An aspartate sits beside a patch of hydrophobic side chains, ringed by arginines and lysines, on a mostly helical face of the target, a DUF1320 domain-containing protein from Sphaerotilaceae. The binder is a nanobody, numbered sequentially rather than by an antibody scheme. All structures and binding outcomes here are computed predictions, not measurements.

Target sequence: MPYIATQSLIDRFGLDELIQITHPTDPTAEAVNITRTDDAIADIDALIDAKLQPRYSLPLASVPRVLSNIACDLVRARLYEDRITDHVADRERAAMKLLDQIADGKVSLGLDDSAQPTPTTGGPQFTTPTQAVFTATSLSDYAP

Starting nanobody: EVQLVESGGGLVQAGGSLRLSCVASGITLSSFSWAWYRQPPGNERDWVATIYGDIGIYADSVKGRFTVSRDNAKNTLYLQMNSLEPEDTATYYCWDFYSDIWGQGTLVTVSS

Here is the predicted structure of the unmutated complex.
């Protein structure tokens, strides 16, 4: 499911940084390369879904801010590729550690019952639509 | 080398408040993610709260009573504990996500 959009990255890290890291060979670029951000977001969405699937009913009814921030840090690190700095790599490592702790049930997301964020012996009790479509009702009701 | 030092523990009556501090010293990165854990007497270490950037997340048992915060200029993590209950009695440890280092702990005793 989509945890963030390209605008999330711009809001969090700034437009200039996003332009730079999505155009590594063109220092004169003036807009974010949306194809690169969409591809990186899709990869990180799949990663987060795979980590959460054993304990959580997906798609989540709403995306908690901590997951959006984790996703932002993971996408940012992916966009840097081999140009990654120590600062960006450290935040990627922190994001992955926290995501793993959430996936393992050592840390809870702090969601209400609607998303069934806690690991249970009976499995997730939350029933989600089979298709996690981005309807205005679903997103607007639970998005921060 | 990173060292973590907790402080602020002590004896407090139920319903009271304490603020714990964890100071990172040595050559540290600005730790982006920190956590508080606690170990009740004779029990295993339990997760209490995590700060990720400026977002705090909490165990159900402390949600609404405890608040985690940070001061990056001082390399300090805080835990504000309100409405303390005897079940909160434990040694409290801070943990740095990056270095995987634990502090020495600070004892909190809540009397009924």
């Amino acid at each position: 499911m989509p945890y963030i959009a390209t605008q999330s990255l711009i809001d969090r890290f700034g437009l200039d940084e996003l332009i730079q890291i999505t155009h590594p060979t063109d220092p004169t670029a003036e807009a974010v390369n949306i194809t690169r951000t969409d591809d990186a977001i899709a990869d990180i969405d799949a990663l987060i879904d795979a980590k959460l699937q054993p304990r959580y009913s997906l798609p989540l009814a709403s995306v908690p801010r901590v997951l959006s921030n984790i996703a932002c840090d993971l996408v940012r690190a992916r966009l840097y590729e081999d140009r990654i700095t120590d600062h960006v790599a450290d935040r990627e490592r922190a994001a992955m550690k926290l995501l793993d702790q959430i996936a393992d049930g050592k840390v809870s997301l702090g969601l209400d019952d609607s998303a069934q964020p806690t690991p249970t012996t009976g499995g997730p009790q939350f029933t989600t639509p089979t298709q996690a479509v981005f309807t205005a009702t679903s997103l607007s009701d639970y998005a921060p | 080398e990173v060292q973590l030092v907790e402080s602020g523990g002590g004896l407090v009556q139920a319903g009271g408040s304490l603020r714990l501090s964890c100071v990172a010293s040595g050559i540290t990165l600005s730790s982006f993610s920190w956590a508080w854990y606690r170990q009740p007497p004779g029990n295993e270490r339990d997760w209490v709260a995590t700060i990720y950037g400026d977002i705090g997340i909490y165990a159900d048992s402390v949600k609404g009573r405890f608040t985690v915060s940070r001061d990056n200029a001082k390399n300090t993590l805080y835990l504000q504990m309100n409405s303390l209950e005897p079940e909160d009695t434990a040694t409290y440890y801070c943990w740095d996500f990056y270095s995987d280092i634990w502090g020495q702990g600070t004892l909190v005793t809540v009397s009924s």

That aspartate, target Asp73, hydrogen bonds to Tyr52 in the binder's CDR2. Each design is made from, and compared with, the best so far, called the baseline.

In what direction, if any, does mutating tyrosine 98 to alanine move binding? Predicted binding stays about level, and the baseline stands. In CDR3, Tyr98 rests against target Asp90 and Arg93, while alanine only grazes Arg93 in a shifted pose. The ring appears dispensable.

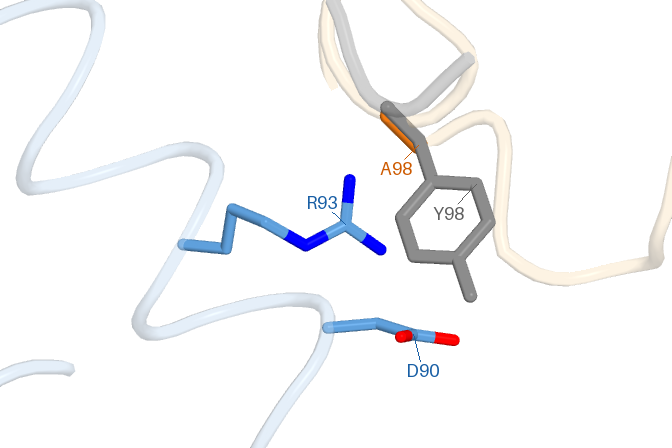
Tyrosine 98 to alanine, with the old side chain gray, the new one orange, and target Asp90 and Arg93 blue. Only one of the repeated predictions is pictured each time, with dashes for its possible hydrogen bonds; some don't hold up in repeat predictions, and the text doesn't count them.

Is it worth changing phenylalanine 32 to arginine and glycine 56 to asparagine? Probably not: binding is predicted to fall sharply. Phe32 in CDR1 lies against target Arg91, while Gly56 in CDR2 has no steady partner. The design cannot be placed reliably on the target, and this pairing cannot separate the two mutations.

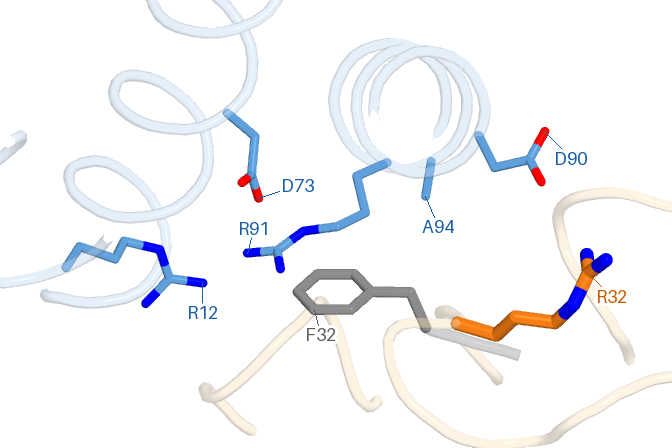
Phenylalanine 32 to arginine, overlaid on the earlier pose, near target Arg12, Asp90 and Arg91.

Suppose phenylalanine 32 to arginine is introduced alone: what happens? Predicted binding weakens greatly, again without a dependable pose, so this mutation is enough to do the damage. It plausibly replaces a ring's contact with target Arg91 with repulsion between positive charges.

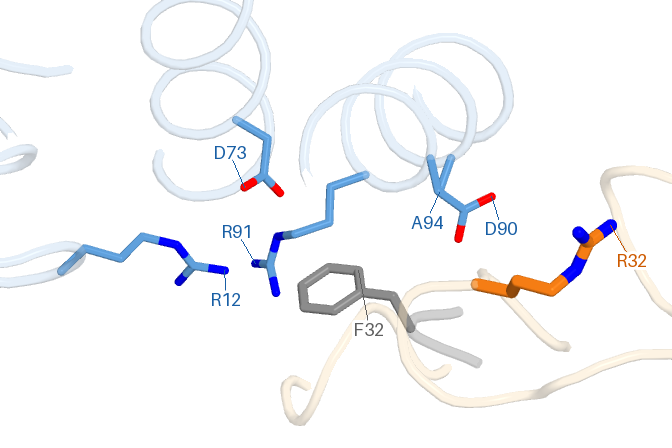
Phenylalanine 32 to arginine among target Arg12, Asp73, Asp90 and Arg91.

Is phenylalanine 32 to arginine with tyrosine 98 to alanine an improvement? No, it is a large predicted step backward, with no trustworthy pose. Trimming the CDR3 ring, harmless alone, does not rescue binder Arg32.

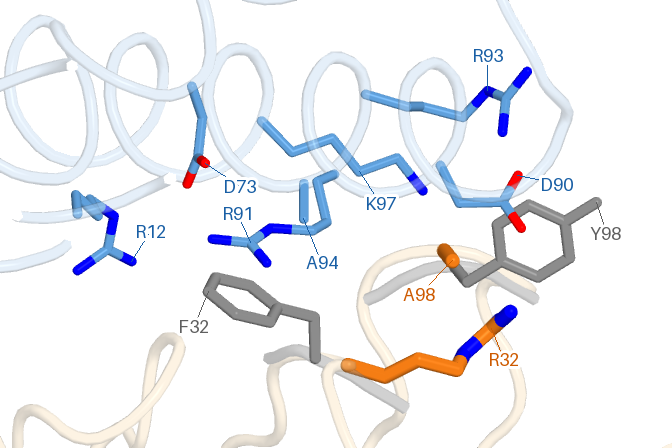
Tyrosine 98 to alanine and phenylalanine 32 to arginine, overlaid on the earlier pose, near target Asp90, Arg91 and Arg93.

Could you check whether glycine 53 to aspartate with tyrosine 98 to alanine makes a better binder? Yes, it is predicted to, and both mutations enter the baseline. Gly53 in CDR2 has no steady contact, whereas Asp53 forms salt bridges with target Arg12 and Arg91 and a hydrogen bond to Asn69, though it nears the like-charged Asp73. Binder Ala98 trades the ring's packing for a backbone hydrogen bond to target Arg93.

As the pose shifts, binder Phe32 and Trp95 gain contact with target Asp90 and Gln101 respectively, and binder Ile57 loosens from target Val107. Since the alanine alone is neutral, the aspartate probably drives the gain, although it is not tested alone.

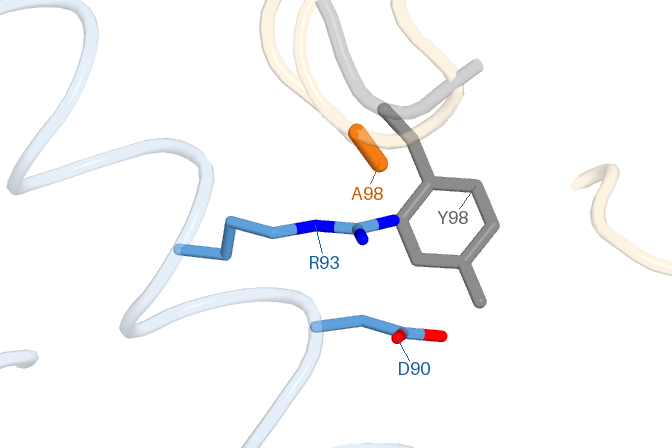
Tyrosine 98 to alanine beside target Asp90 and Arg93.

Which way does binding move with aspartate 53 to asparagine and aspartate 100 to glycine? Steeply downward in the prediction, leaving the pose uncertain. Neutral asparagine cannot keep the salt bridges to target Arg12 and Arg91, a likely cause. Asp100 in CDR3 only brushes target Lys97, but glycine could loosen that loop, so either mutation may contribute.

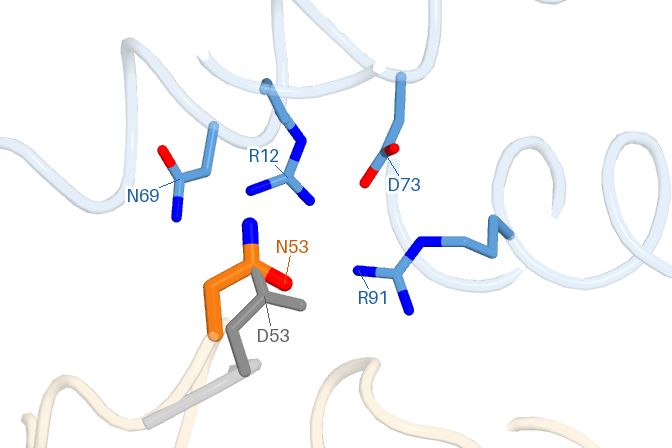
Aspartate 53 to asparagine, overlaid on the earlier pose, near target Arg12, Asn69, Asp73 and Arg91.

What about threonine 50 to serine: is it worthwhile? Probably not, as a large loss of binding is predicted. Thr50 in CDR2 presses on target Leu98, while serine, a methyl group smaller, merely skims Val107. The pose shifts, and binder Phe97 loses its backbone hydrogen bond to target Lys97. That methyl seems to help seat the interface.

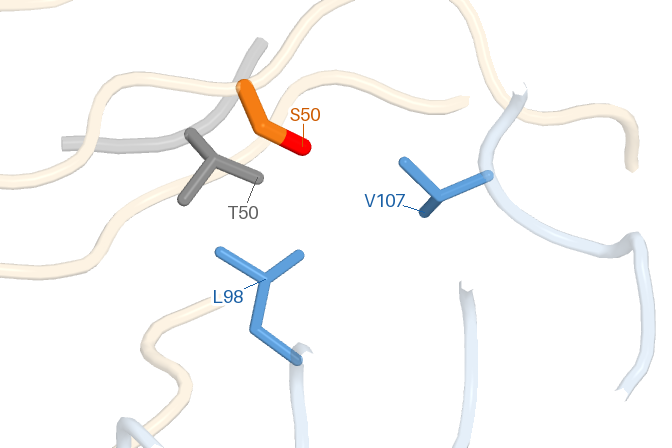
Threonine 50 to serine beside target Leu98 and Val107.

Suppose the mutations are threonine 50 to methionine and aspartate 100 to glutamate: what follows? Binding is expected to weaken greatly. Methionine reaches target Ala94 as well as Leu98, and glutamate exchanges a faint touch on target Lys97 for packing and a salt bridge with Arg93. These added contacts do not explain the loss, but they belong to a different pose, suggesting that one or both longer side chains fit the original poorly.

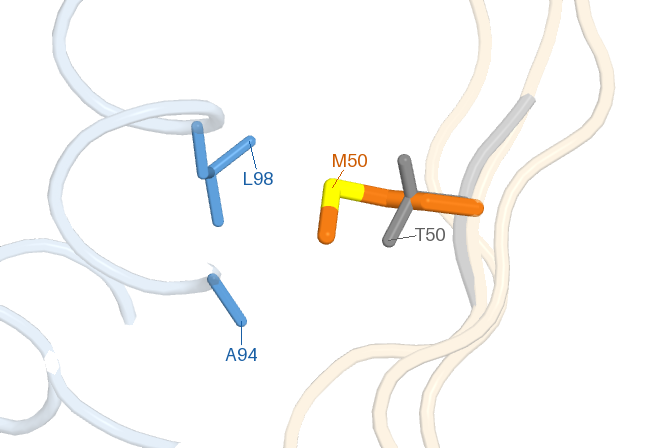
Threonine 50 to methionine near target Ala94 and Leu98, with the old binder overlaid on the new pose.

Does phenylalanine 97 to tyrosine improve on the baseline? Yes, predicted binding improves, and the mutation is carried forward. Either CDR3 residue nestles against target Ala94, Lys97, Leu98 and Gln101, with a backbone hydrogen bond to Lys97. Tyrosine adds a hydrogen bond to Gln101, apparently gaining a polar partner at no cost in packing.

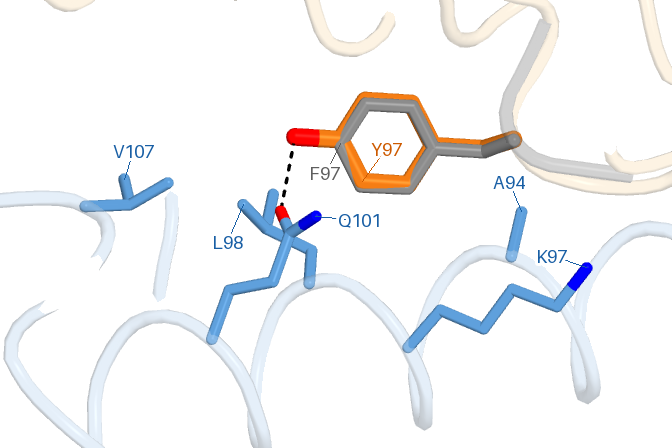
Phenylalanine 97 to tyrosine among target Ala94, Lys97, Leu98 and Gln101.

Can you tell me whether tyrosine 52 to leucine gives a better binder? No, it is modelled as a far poorer one. Tyr52 touches target Val66, Asn69, Ile70, Ala94, Ala95 and Leu98 and hydrogen bonds to Asp73. Leucine keeps only Val66, Asn69 and Leu98, probably underfilling the pocket. A new backbone hydrogen bond between binder Ser31 and target Arg91 does not compensate.

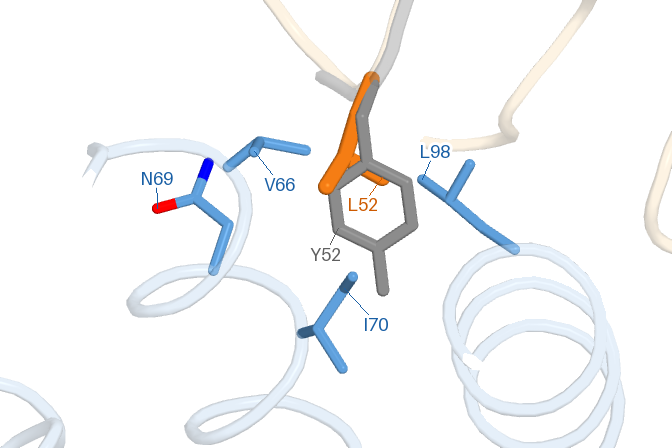
Tyrosine 52 to leucine near target Val66, Asn69, Ile70 and Leu98, with the old binder overlaid on the new pose.

Where does glycine 56 to asparagine, by itself, take binding? Downward, according to the prediction. Glycine has no steady partner and asparagine scarcely reaches target Asp113, so contacts explain little. CDR2 may need a backbone shape that glycine adopts more easily.

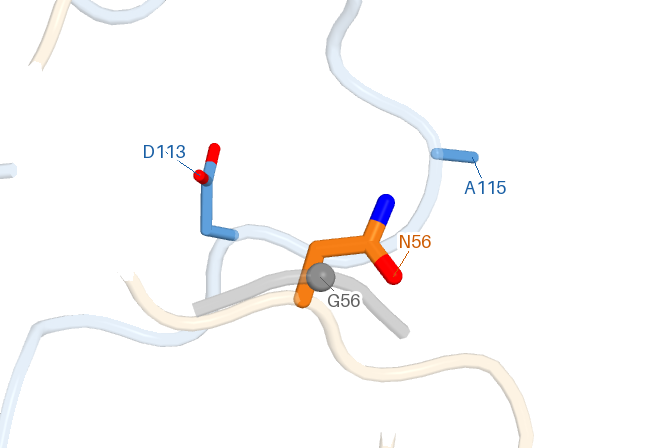
Glycine 56 to asparagine near target Asp113 and Ala115, with the old binder overlaid on the new pose.

Is serine 99 to threonine worth making? Not for binding: little change is expected, and the baseline keeps serine. Both CDR3 residues only graze target Lys97, so the extra methyl presumably has little to do.

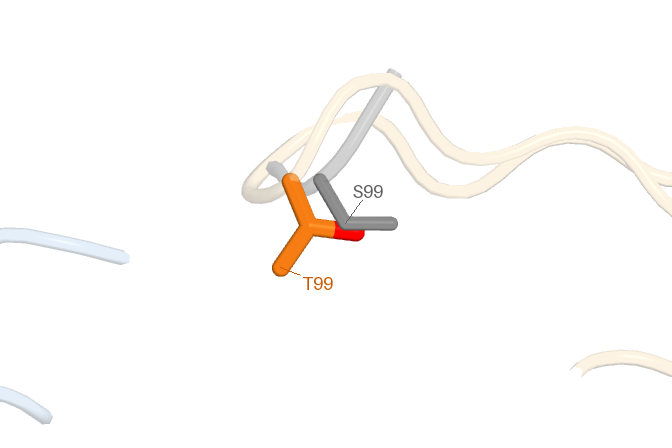
Serine 99 to threonine, with no target residue close enough to draw.

If we mutate isoleucine 57 to leucine, what happens to binding? It is predicted to improve, and this design becomes the baseline. Ile57 in CDR2 lightly touches target Val66, Leu98, Val107 and Ser108, whereas leucine settles against Val107. The pose shifts, and binder Asp53 no longer sits close to target Asp73. Moving the side chain's branch may both improve hydrophobic fit and ease repulsion.

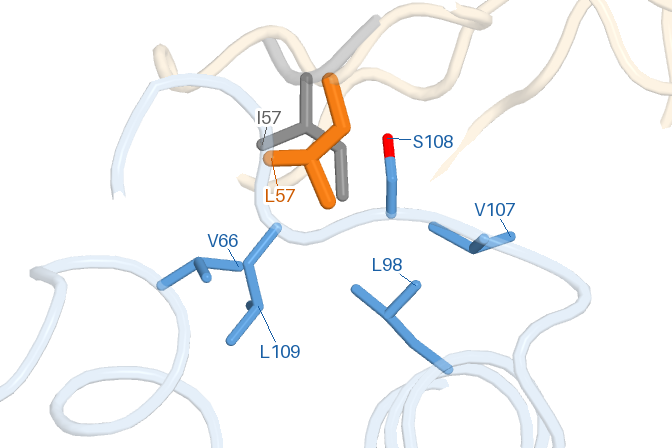
Isoleucine 57 to leucine among target Val66, Leu98, Val107 and Ser108.

Is returning tyrosine 97 to phenylalanine an improvement now? No, it is a predicted step backward. The packing and backbone hydrogen bond survive, but the hydrogen bond to target Gln101 goes, and binder Asp53 again approaches target Asp73. This supports a role for the hydroxyl.

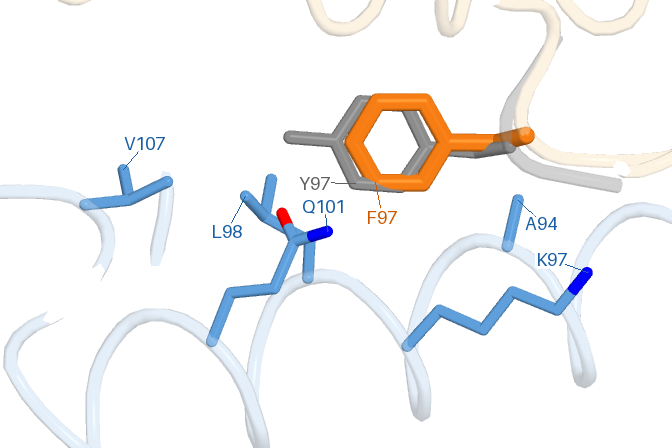
Tyrosine 97 to phenylalanine among target Ala94, Lys97, Leu98 and Gln101.

Would you check whether tyrosine 52 to tryptophan with alanine 98 to arginine binds better? No, its computed binding is poorer. Tryptophan contacts target Val66, Ala94, Ala95 and Leu98 but loses Asn69, Ile70 and the Asp73 hydrogen bond. Arginine stays against target Asp90 without the backbone hydrogen bond to Arg93. The pose shifts, and binder Thr50 leaves target Leu98. Either bulkier residue could be responsible.

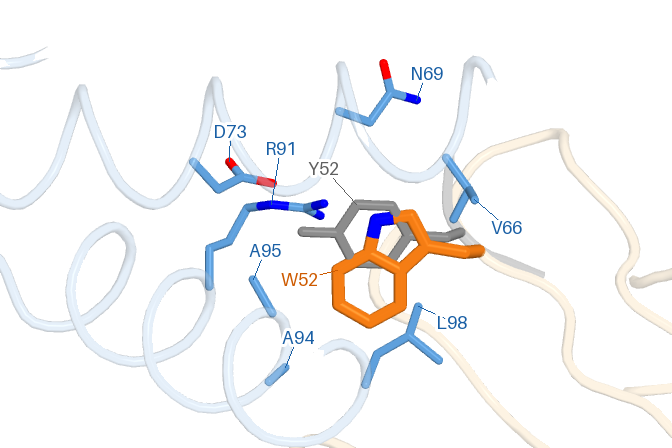
Tyrosine 52 to tryptophan among target Val66, Asn69, Asp73, Ala95 and Leu98.

In what direction does tyrosine 52 to isoleucine move binding? Far downward, the prediction says. Isoleucine retains only target Val66 and Leu98, the pose shifts, and binder Tyr97 loses its packing against target Gln101. Like leucine, it seems to lack the reach and hydroxyl this pocket calls for.

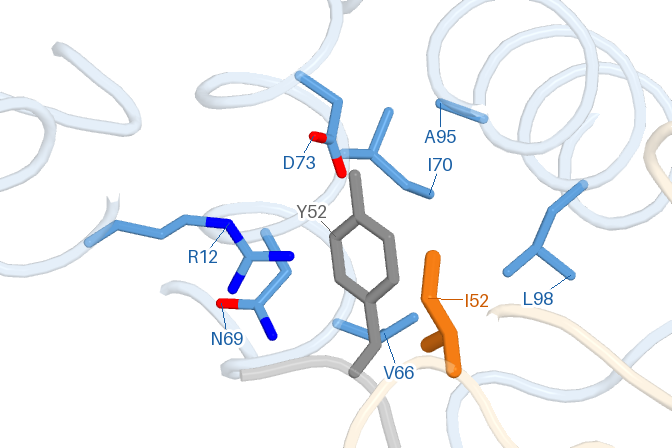
Tyrosine 52 to isoleucine among target Val66, Asn69, Ile70, Asp73 and Leu98.

Which design comes out best? The one combining glycine 53 to aspartate, isoleucine 57 to leucine, phenylalanine 97 to tyrosine and tyrosine 98 to alanine. It is predicted to bind far better than the start, with a confidently modelled interface.

Final nanobody: EVQLVESGGGLVQAGGSLRLSCVASGITLSSFSWAWYRQPPGNERDWVATIYDDIGLYADSVKGRFTVSRDNAKNTLYLQMNSLEPEDTATYYCWDYASDIWGQGTLVTVSS

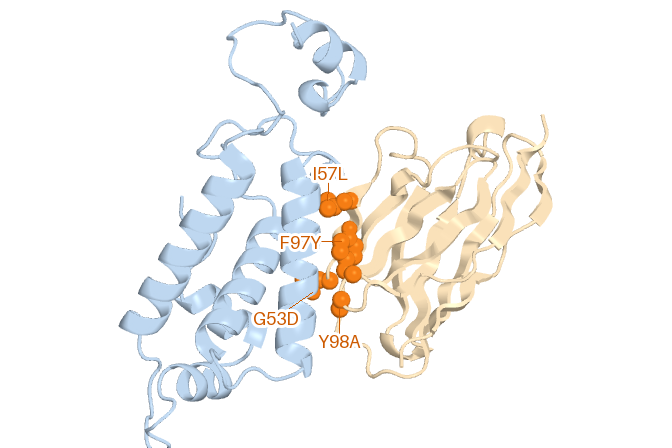
The final complex, with the target pale blue, the binder pale orange and the mutated side chains as orange spheres.

What does this target want from a binder? The predictions favor two tyrosines that combine packing with hydrogen bonding: binder Tyr52 reaching target Asp73, and binder Tyr97 reaching target Gln101. They also favor a negative charge at binder position 53, facing target Arg12 and Arg91. Binder Phe32, Thr50 and Leu57 supply close packing against target Arg91, Leu98 and Val107 respectively, while alanine suffices at binder position 98. Untested support includes binder Trp47 on target Val107, binder Tyr37 hydrogen bonding to target Gln101, and binder Asp54 pairing with target Arg65.

In the binder, the predictions disfavor arginine at 32, serine at 50, leucine or isoleucine at 52, asparagine at 56 and removal of the hydroxyl at 97. Methionine at 50, tryptophan at 52 and asparagine at 53 are also suspect, though each appears only alongside another mutation.